Target, 7,8-dihydroneopterin aldolase: MSKEPLPSPTSSSDPKPSQDIAHDARRSATPSPQHAKPPRRIFITNLEILASVGVFEIEHRYEQRVIISLELNVDDTYDGKSERLSDVVDYSELARATEAITQSGHFKLIETLAERIAEMGLKDQRIRDIRVRIEKPDIMPRCSSVGIEITRHRI

Starting nanobody, numbered sequentially: DVQLVESGGGSVQAGGSLRLSCAASGRTDGIYLMAWFRQAPGKEREFVVAIFLKTGYASYADSVKGRFTISVDNAKDTVYLQMNSLKPEDTAVYYCAAIVPDFGGGSEYAYWGLGTQVTVSS

The predicted pose of the binder on its target:
């Protein structure tokens, strides 16, 4: 299964166990109890936005479609029960922020747009990394689109 | 070596309609975008609408959105601009443009027609 459960953390919520650490120290070469859960993946696929982009002067005169996809790996801390939006990364806010950045002015290079979107995403400390894909579907004949994709990690 | 010929301009009263045509000839297979611009006396040439020939996607200036419609007849290398609900502020010379990209050369070529006059009286 792609979602193997992590070992439970210690039983520290139980009455104090007198367990010593000796058998755990023997396993120091294996993953420790600190081994992180697999991340939760959040995505937005093919968000279409009208944008002013391009290096040529005439491209300042009109808007074109850009197609933006985001994939984020976030710390998987949701307990599965609270039903509160604040306990998860809100993909609706990500979409709104992505649109606002994309429409904030003219971008000569879509690489610059991708960097700004990645920077916005990484402001949320729960996000380990973000992949940003930007496509221009309208300009290149004989293909579906052209574009770039970057991945940025929290340092 | 793309030639563009506009037609269909004229005079109309406010609220009326006109249909402009722009026929492209010559080496048209490199054109990726066809556009209409307009220029009123004493003003800069302004964008009206563009259509991307690959997908048929059209991008309109806010001032004409909902009133103007661009379409293309690929078999005839001709674009049309249907202009409805015309206002006196739409009065201008309307220019057709064809854009040919230079992906390797760092420049973009635009071919322009000679323009067609549209006059909207109140």
């Amino acid at each position: 299964m792609s979602k193997e459960p992590l070992p439970s953390p210690t039983s520290s919520s139980d009455p104090k166990p007198s367990q010593d650490i000796a058998h755990d120290a023997r396993r120091s070469a294996t993953p420790s109890p600190q081994h992180a859960k697999p991340p939760r993946r959040i995505f937005i696929t093919n968000l279409e936005i009208l944008a002013s982009v391009g290096v040529f002067e005439i491209e300042h005169r009109y808007e074109q479609r850009v197609i933006i996809s985001l994939e984020l790996n976030v710390d998987d801390t949701y307990d599965g029960k609270s039903e509160r939006l604040s306990d998860v990364v809100d993909y609706s806010e990500l979409a709104r922020a992505t649109e606002a950045i994309t429409q904030s002015g003219h971008f000569k290079l879509i690489e610059t747009l991708a960097e700004r979107i990645a920077e916005m995403g990484l402001k949320d400390q729960r996000i380990r990394d973000i992949r940003v894909r930007i496509e221009k579907p309208d300009i290149m004949p004989r293909c579906s689109s052209v574009g770039i994709e970057i991945t940025r990690h929290r340092i | 070596d793309v030639q563009l010929v506009e037609s269909g301009g004229g005079s109309v009263q406010a609220g009326g309609s006109l249909r402009l045509s722009c026929a492209a000839s010559g080496r048209t297979d490199g054109i990726y975008l066809m556009a209409w611009f307009r220029q009123a006396p004493g003003k800069e040439r302004e964008f009206v609408v563009a259509i991307f020939l690959k997908t048929g996607y059209a991008s309109y200036a806010d001032s004409v959105k909902g009133r103007f419609t661009i379409s293309v007849d690929n078999a005839k290398d001709t674009v049309y601009l249907q202009m409805n609900s015309l206002k006196p502020e739409d009065t201008a010379v309307y220019y057709c443009a064809a854009i040919v990209p230079d992906f390797g050369g760092g420049s973009e070529y635009a071919y322009w027609g000679l323009g067609t006059q549209v006059t909207v009286s109140s």

All structures and binding changes here are computed predictions, unconfirmed by measurement.

## T55→N

Problem: Binder T55, in CDR2, hydrogen-bonds and packs with target D138. If I introduce T55→N, does predicted binding go down?

Solution: Yes, it drops, and the starting design remains the current lead. No reliable pose emerges. Asparagine can hydrogen-bond, but perhaps not with threonine's geometry.

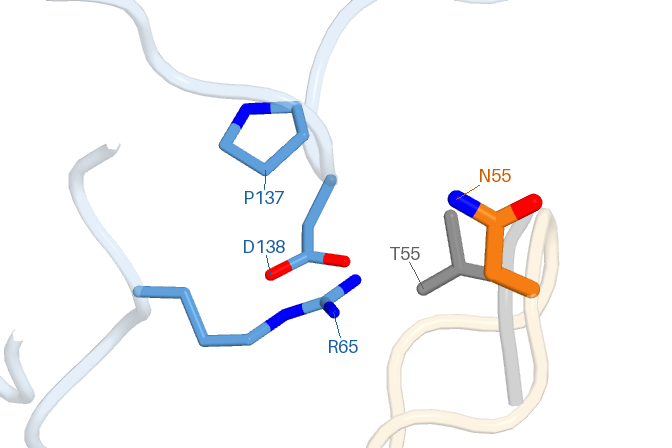
T55→N overlaid on the earlier pose near R65, P137 and D138, with the old side chain gray, the new orange and target residues blue. Here and below, any dashes link polar atoms that lie close in one sampled model; a bond that most other predictions lack is treated as absent in the text.

## Y109→P

Problem: Binder Y109, in CDR3, has no consistent target contact. What would you expect from Y109→P?

Solution: Expect stronger binding; this mutant becomes the current lead. P109 packs against target F56, replacing binder E108 there, and binder I99 gains target Y62. Proline may stiffen the loop while offering F56 a nonpolar surface.

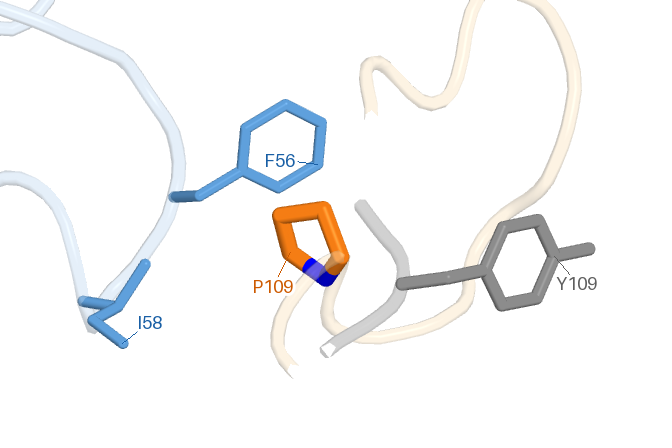
Y109→P with target F56 and I58.

## Y57→I

Problem: Binder Y57, in CDR2, rests against target L50 and R65. With Y57→I, would the binder hold on more firmly?

Solution: No, far less firmly, by prediction. I57 keeps R65 but loses L50, and binder K54 and T55 lose some packing. A short, branched side chain probably cannot span what the ring covers.

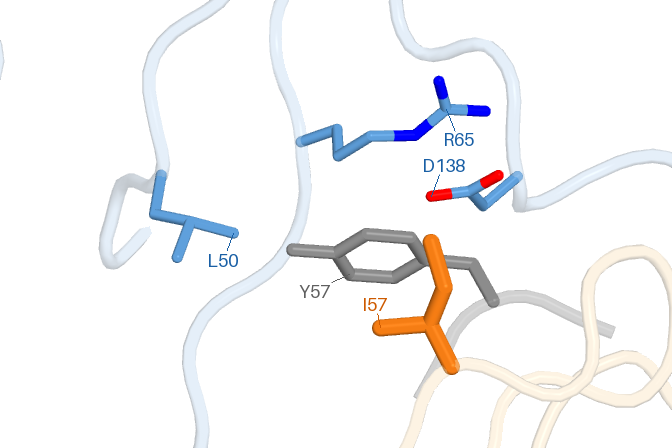
Y57→I with target L50, R65 and D138.

## L33→T, F52→L, Y57→H

Problem: Binder L33 touches target Y62, F52 touches Y62, Q64 and D138, and Y57 touches L50 and R65. Rank L33→T, F52→L and Y57→H together against the current lead: which binds more strongly?

Solution: The current lead, by a wide predicted margin. T33 and L52 touch only Y62, and H57 only L50. Smaller side chains may leave gaps, though the blame cannot be divided.

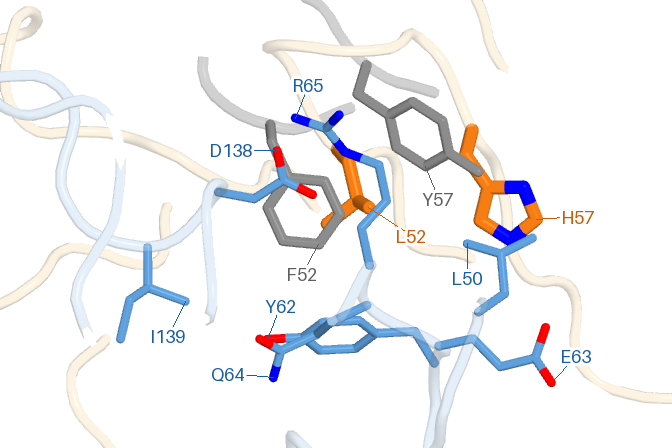
F52→L and Y57→H with target L50, Y62, Q64, R65 and D138.

## K54→Y, Y57→E, S59→K

Problem: Binder K54 hydrogen-bonds to the target backbone at P137, M140, C143 and S144. Y57 contacts target L50 and R65, while S59 grazes E63. Should I worry about combining K54→Y, Y57→E and S59→K?

Solution: Yes, predicted binding worsens sharply, with no dependable pose. Losing lysine's backbone bonds is a plausible cause, but is not isolated here.

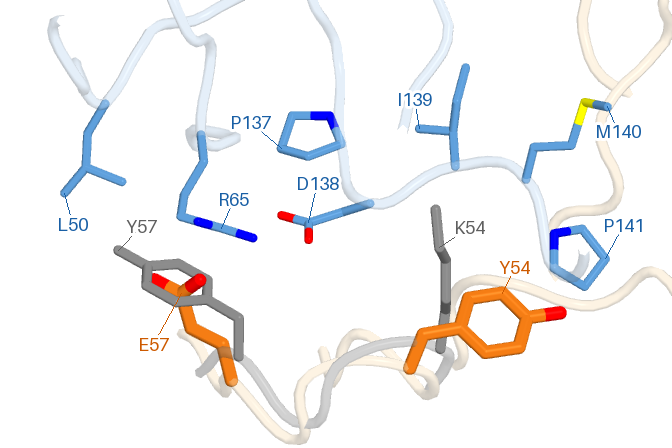
K54→Y and Y57→E with target L50, R65, P137 and M140.

## Y57→K

Problem: Binder Y57 lies across target L50 and R65. Would ordering Y57→K give me a better binder?

Solution: No, a worse one is predicted. K57 still packs on R65 but loses L50, and its positive charge probably repels the arginine.

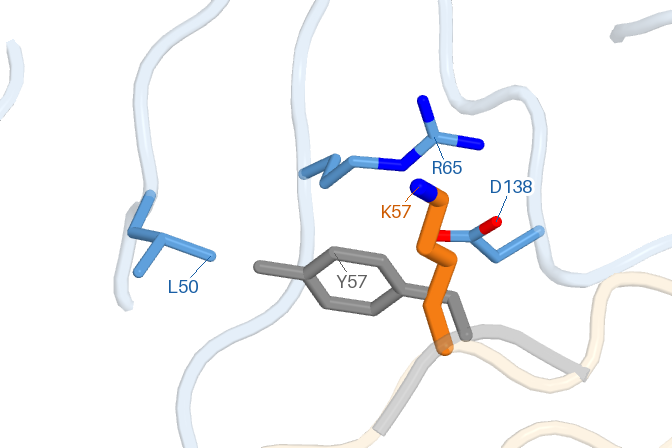
Y57→K with target L50, R65 and D138.

## F52→L, E108→H, A110→R

Problem: Binder F52 contacts target Y62, Q64 and D138. Binder E108 packs against target I58 and bonds to its backbone, while A110 brushes it. If I introduce F52→L, E108→H and A110→R, does predicted binding fall?

Solution: Yes, steeply, and the pose becomes uncertain. Both mutants carrying F52→L fare badly, hinting that the ring matters, but neither tests it alone.

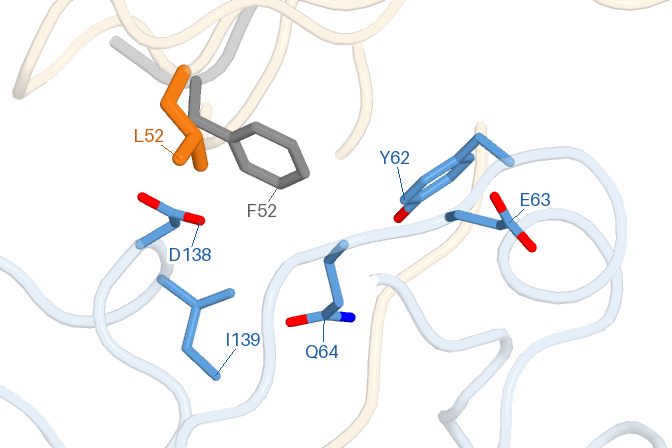
F52→L overlaid on the earlier pose near target Y62, Q64 and D138.

## E108→Y

Problem: Binder E108 holds target I58 but sits near the like-charged target E57. What would you expect from E108→Y?

Solution: Expect roughly unchanged binding, so the current lead stays. Y108 packs on target F56 and E59, while binder P109 loses F56. Gains and losses may simply cancel.

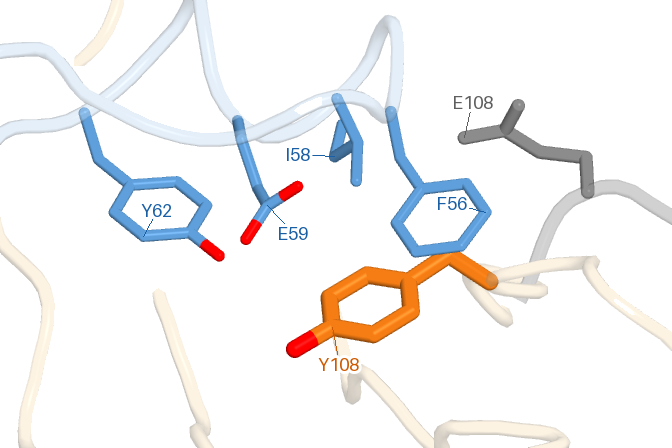
E108→Y with target F56, I58 and E59, the old binder overlaid on the new pose.

## K54→R

Problem: Besides its backbone bonds, binder K54 packs against target D138 and M140. Would K54→R grip more firmly?

Solution: No, the modelled grip weakens. R54 keeps the bonds to P137 and S144 and touches P141, but loses M140, C143 and D138. Lysine's compact tip probably fits this loop better than arginine's broad one.

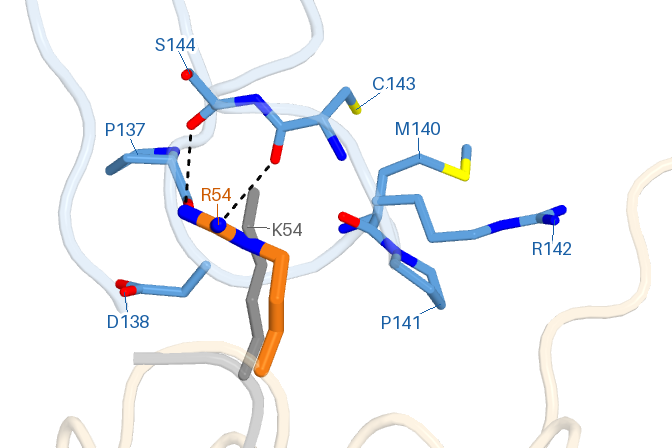
K54→R with target P137, M140, P141, C143 and S144.

## Y32→H, S59→L, A110→S

Problem: Binder Y32, in CDR1, packs on target I139; S59 and A110 only skim target E63 and I58, respectively. Which ranks higher, the current lead or a mutant with Y32→H, S59→L and A110→S?

Solution: The current lead is predicted to bind much more strongly. The mutant has no trustworthy pose, so contacts cannot explain the loss.

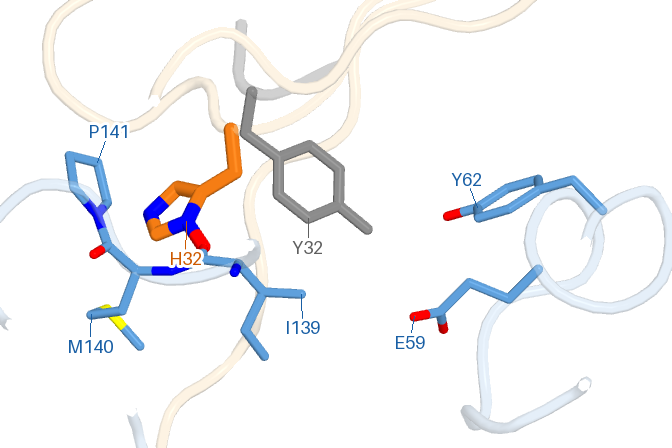
Y32→H with target I139, M140 and P141.

## T55→S

Problem: Binder T55 bonds to and packs against target D138. I'm worried T55→S might wreck binding. Should I be?

Solution: Yes, binding is predicted to worsen. S55 scarcely reaches target D138 or R65, and neighboring binder K54 loses D138 and M140. Threonine's methyl group may hold the hydroxyl in position.

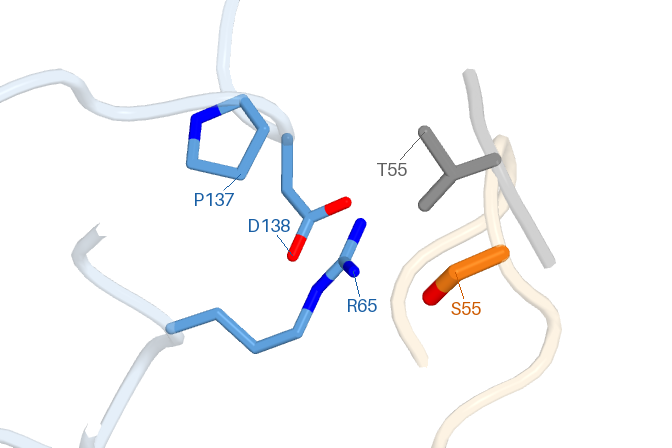
T55→S with target R65, P137 and D138.

## T55→F

Problem: Binder T55 offers target D138 a hydroxyl at close range. Would ordering T55→F get me a better binder?

Solution: No, a far worse one is predicted, without a credible pose. Phenylalanine cannot supply that hydrogen bond and may crowd the site. Alongside the asparagine and serine results, this suggests both shape and hydroxyl matter.

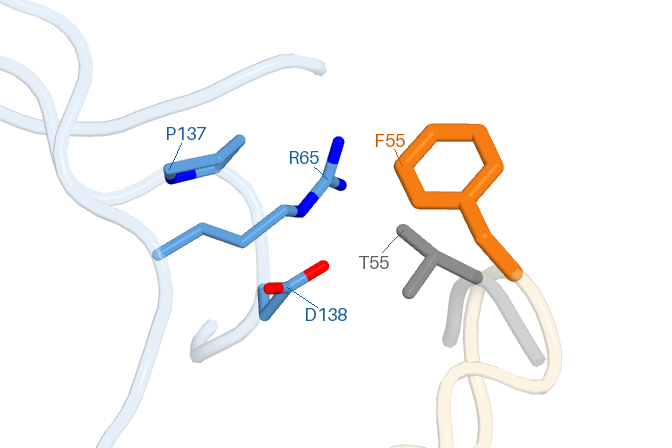
T55→F with target R65, P137 and D138.

## T55→F, Y57→L, D102→K

Problem: Binder T55 engages target D138, Y57 covers L50 and R65, and D102 has no lasting contact. If I introduce T55→F, Y57→L and D102→K, does predicted binding go down?

Solution: Yes, greatly, with no well-defined pose. T55→F does similar damage alone, so this says little about the other mutations.

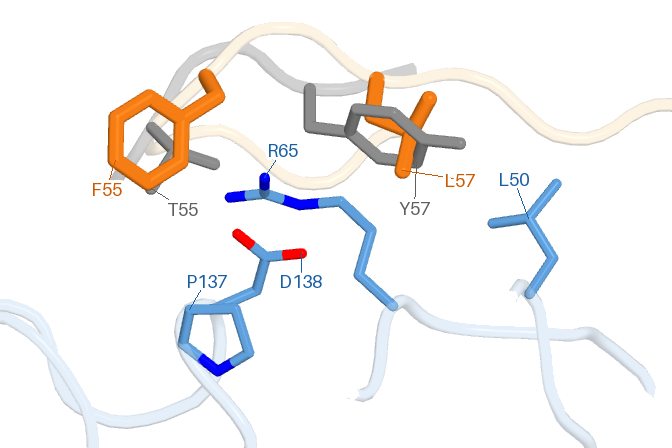
T55→F and Y57→L with target L50, R65 and D138.

## Y32→R

Problem: Binder Y32 leans on target I139. What would you expect from Y32→R?

Solution: Expect stronger binding; this mutant becomes the current lead. R32 keeps I139 and adds target P141. Binder P109 gains target I58, though I99 loses Y62. With no salt bridge from R32 appearing, arginine's reach may matter more than its charge.

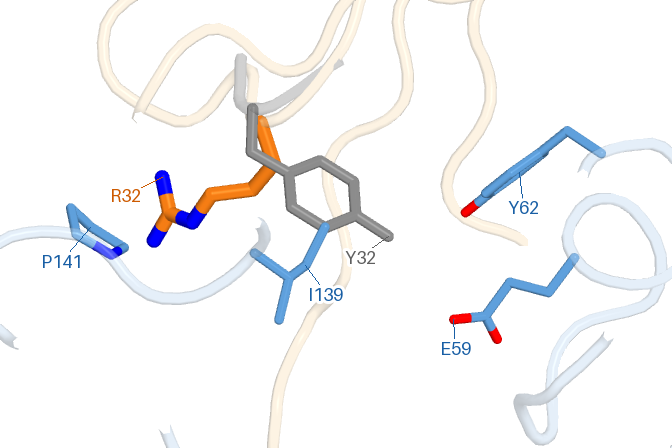
Y32→R with target I139 and P141.

## Y57→F, V100→G, G105→P

Problem: Binder Y57 packs on target L50 and R65. In CDR3, V100 has no regular contact and G105 grazes target F56. With Y57→F, V100→G and G105→P, would the binder hold more firmly?

Solution: Yes, more firmly, the prediction says, making this the current lead. F57 keeps L50 and R65 and adds D138. G100 and P105 make no stable contacts, but binder I99 regains target Y62 and E108 loses its backbone bonds. Ring packing or a reshaped CDR3 could be responsible; no mutation is isolated.

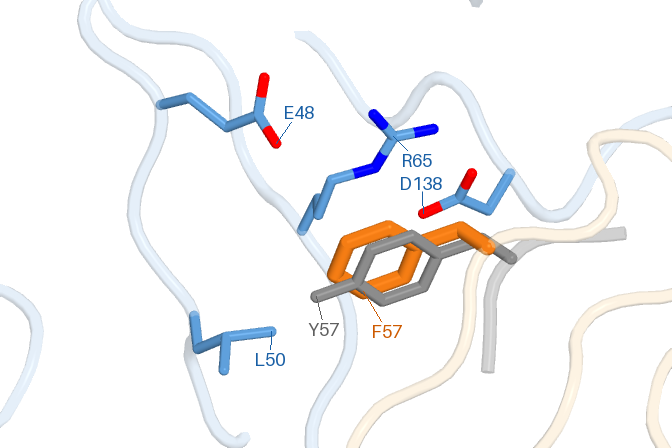
Y57→F with target L50, R65 and D138.

## What the target wants

The best design carries Y32→R, Y57→F, V100→G, G105→P and Y109→P, and is predicted to bind far better than the start: DVQLVESGGGSVQAGGSLRLSCAASGRTDGIRLMAWFRQAPGKEREFVVAIFLKTGFASYADSVKGRFTISVDNAKDTVYLQMNSLKPEDTAVYYCAAIGPDFGPGSEPAYWGLGTQVTVSS

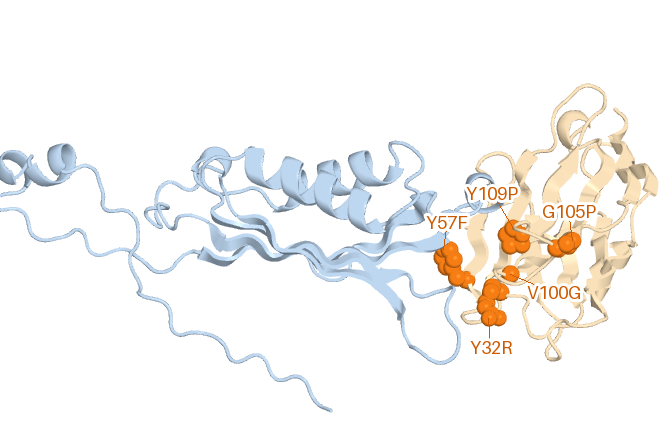
The final complex, target pale blue and binder pale orange, with mutated side chains as orange spheres.

At the target's P137–S144 loop, the predictions favor binder K54 for backbone hydrogen bonds, T55 for its fit with D138, and a long R32 reaching I139 and P141. They favor an aromatic ring at binder position 57, across target L50 and R65, and probably another at 52, against Y62 and Q64.

Target F56, I58 and Y62 suit nonpolar partners, supplied by binder L33, F47, I99, P109, A110 and W112. Binder position 108 tolerates glutamate or tyrosine.

The predictions argue against isoleucine or lysine at binder position 57, and against replacing K54 or T55, even with close chemical relatives.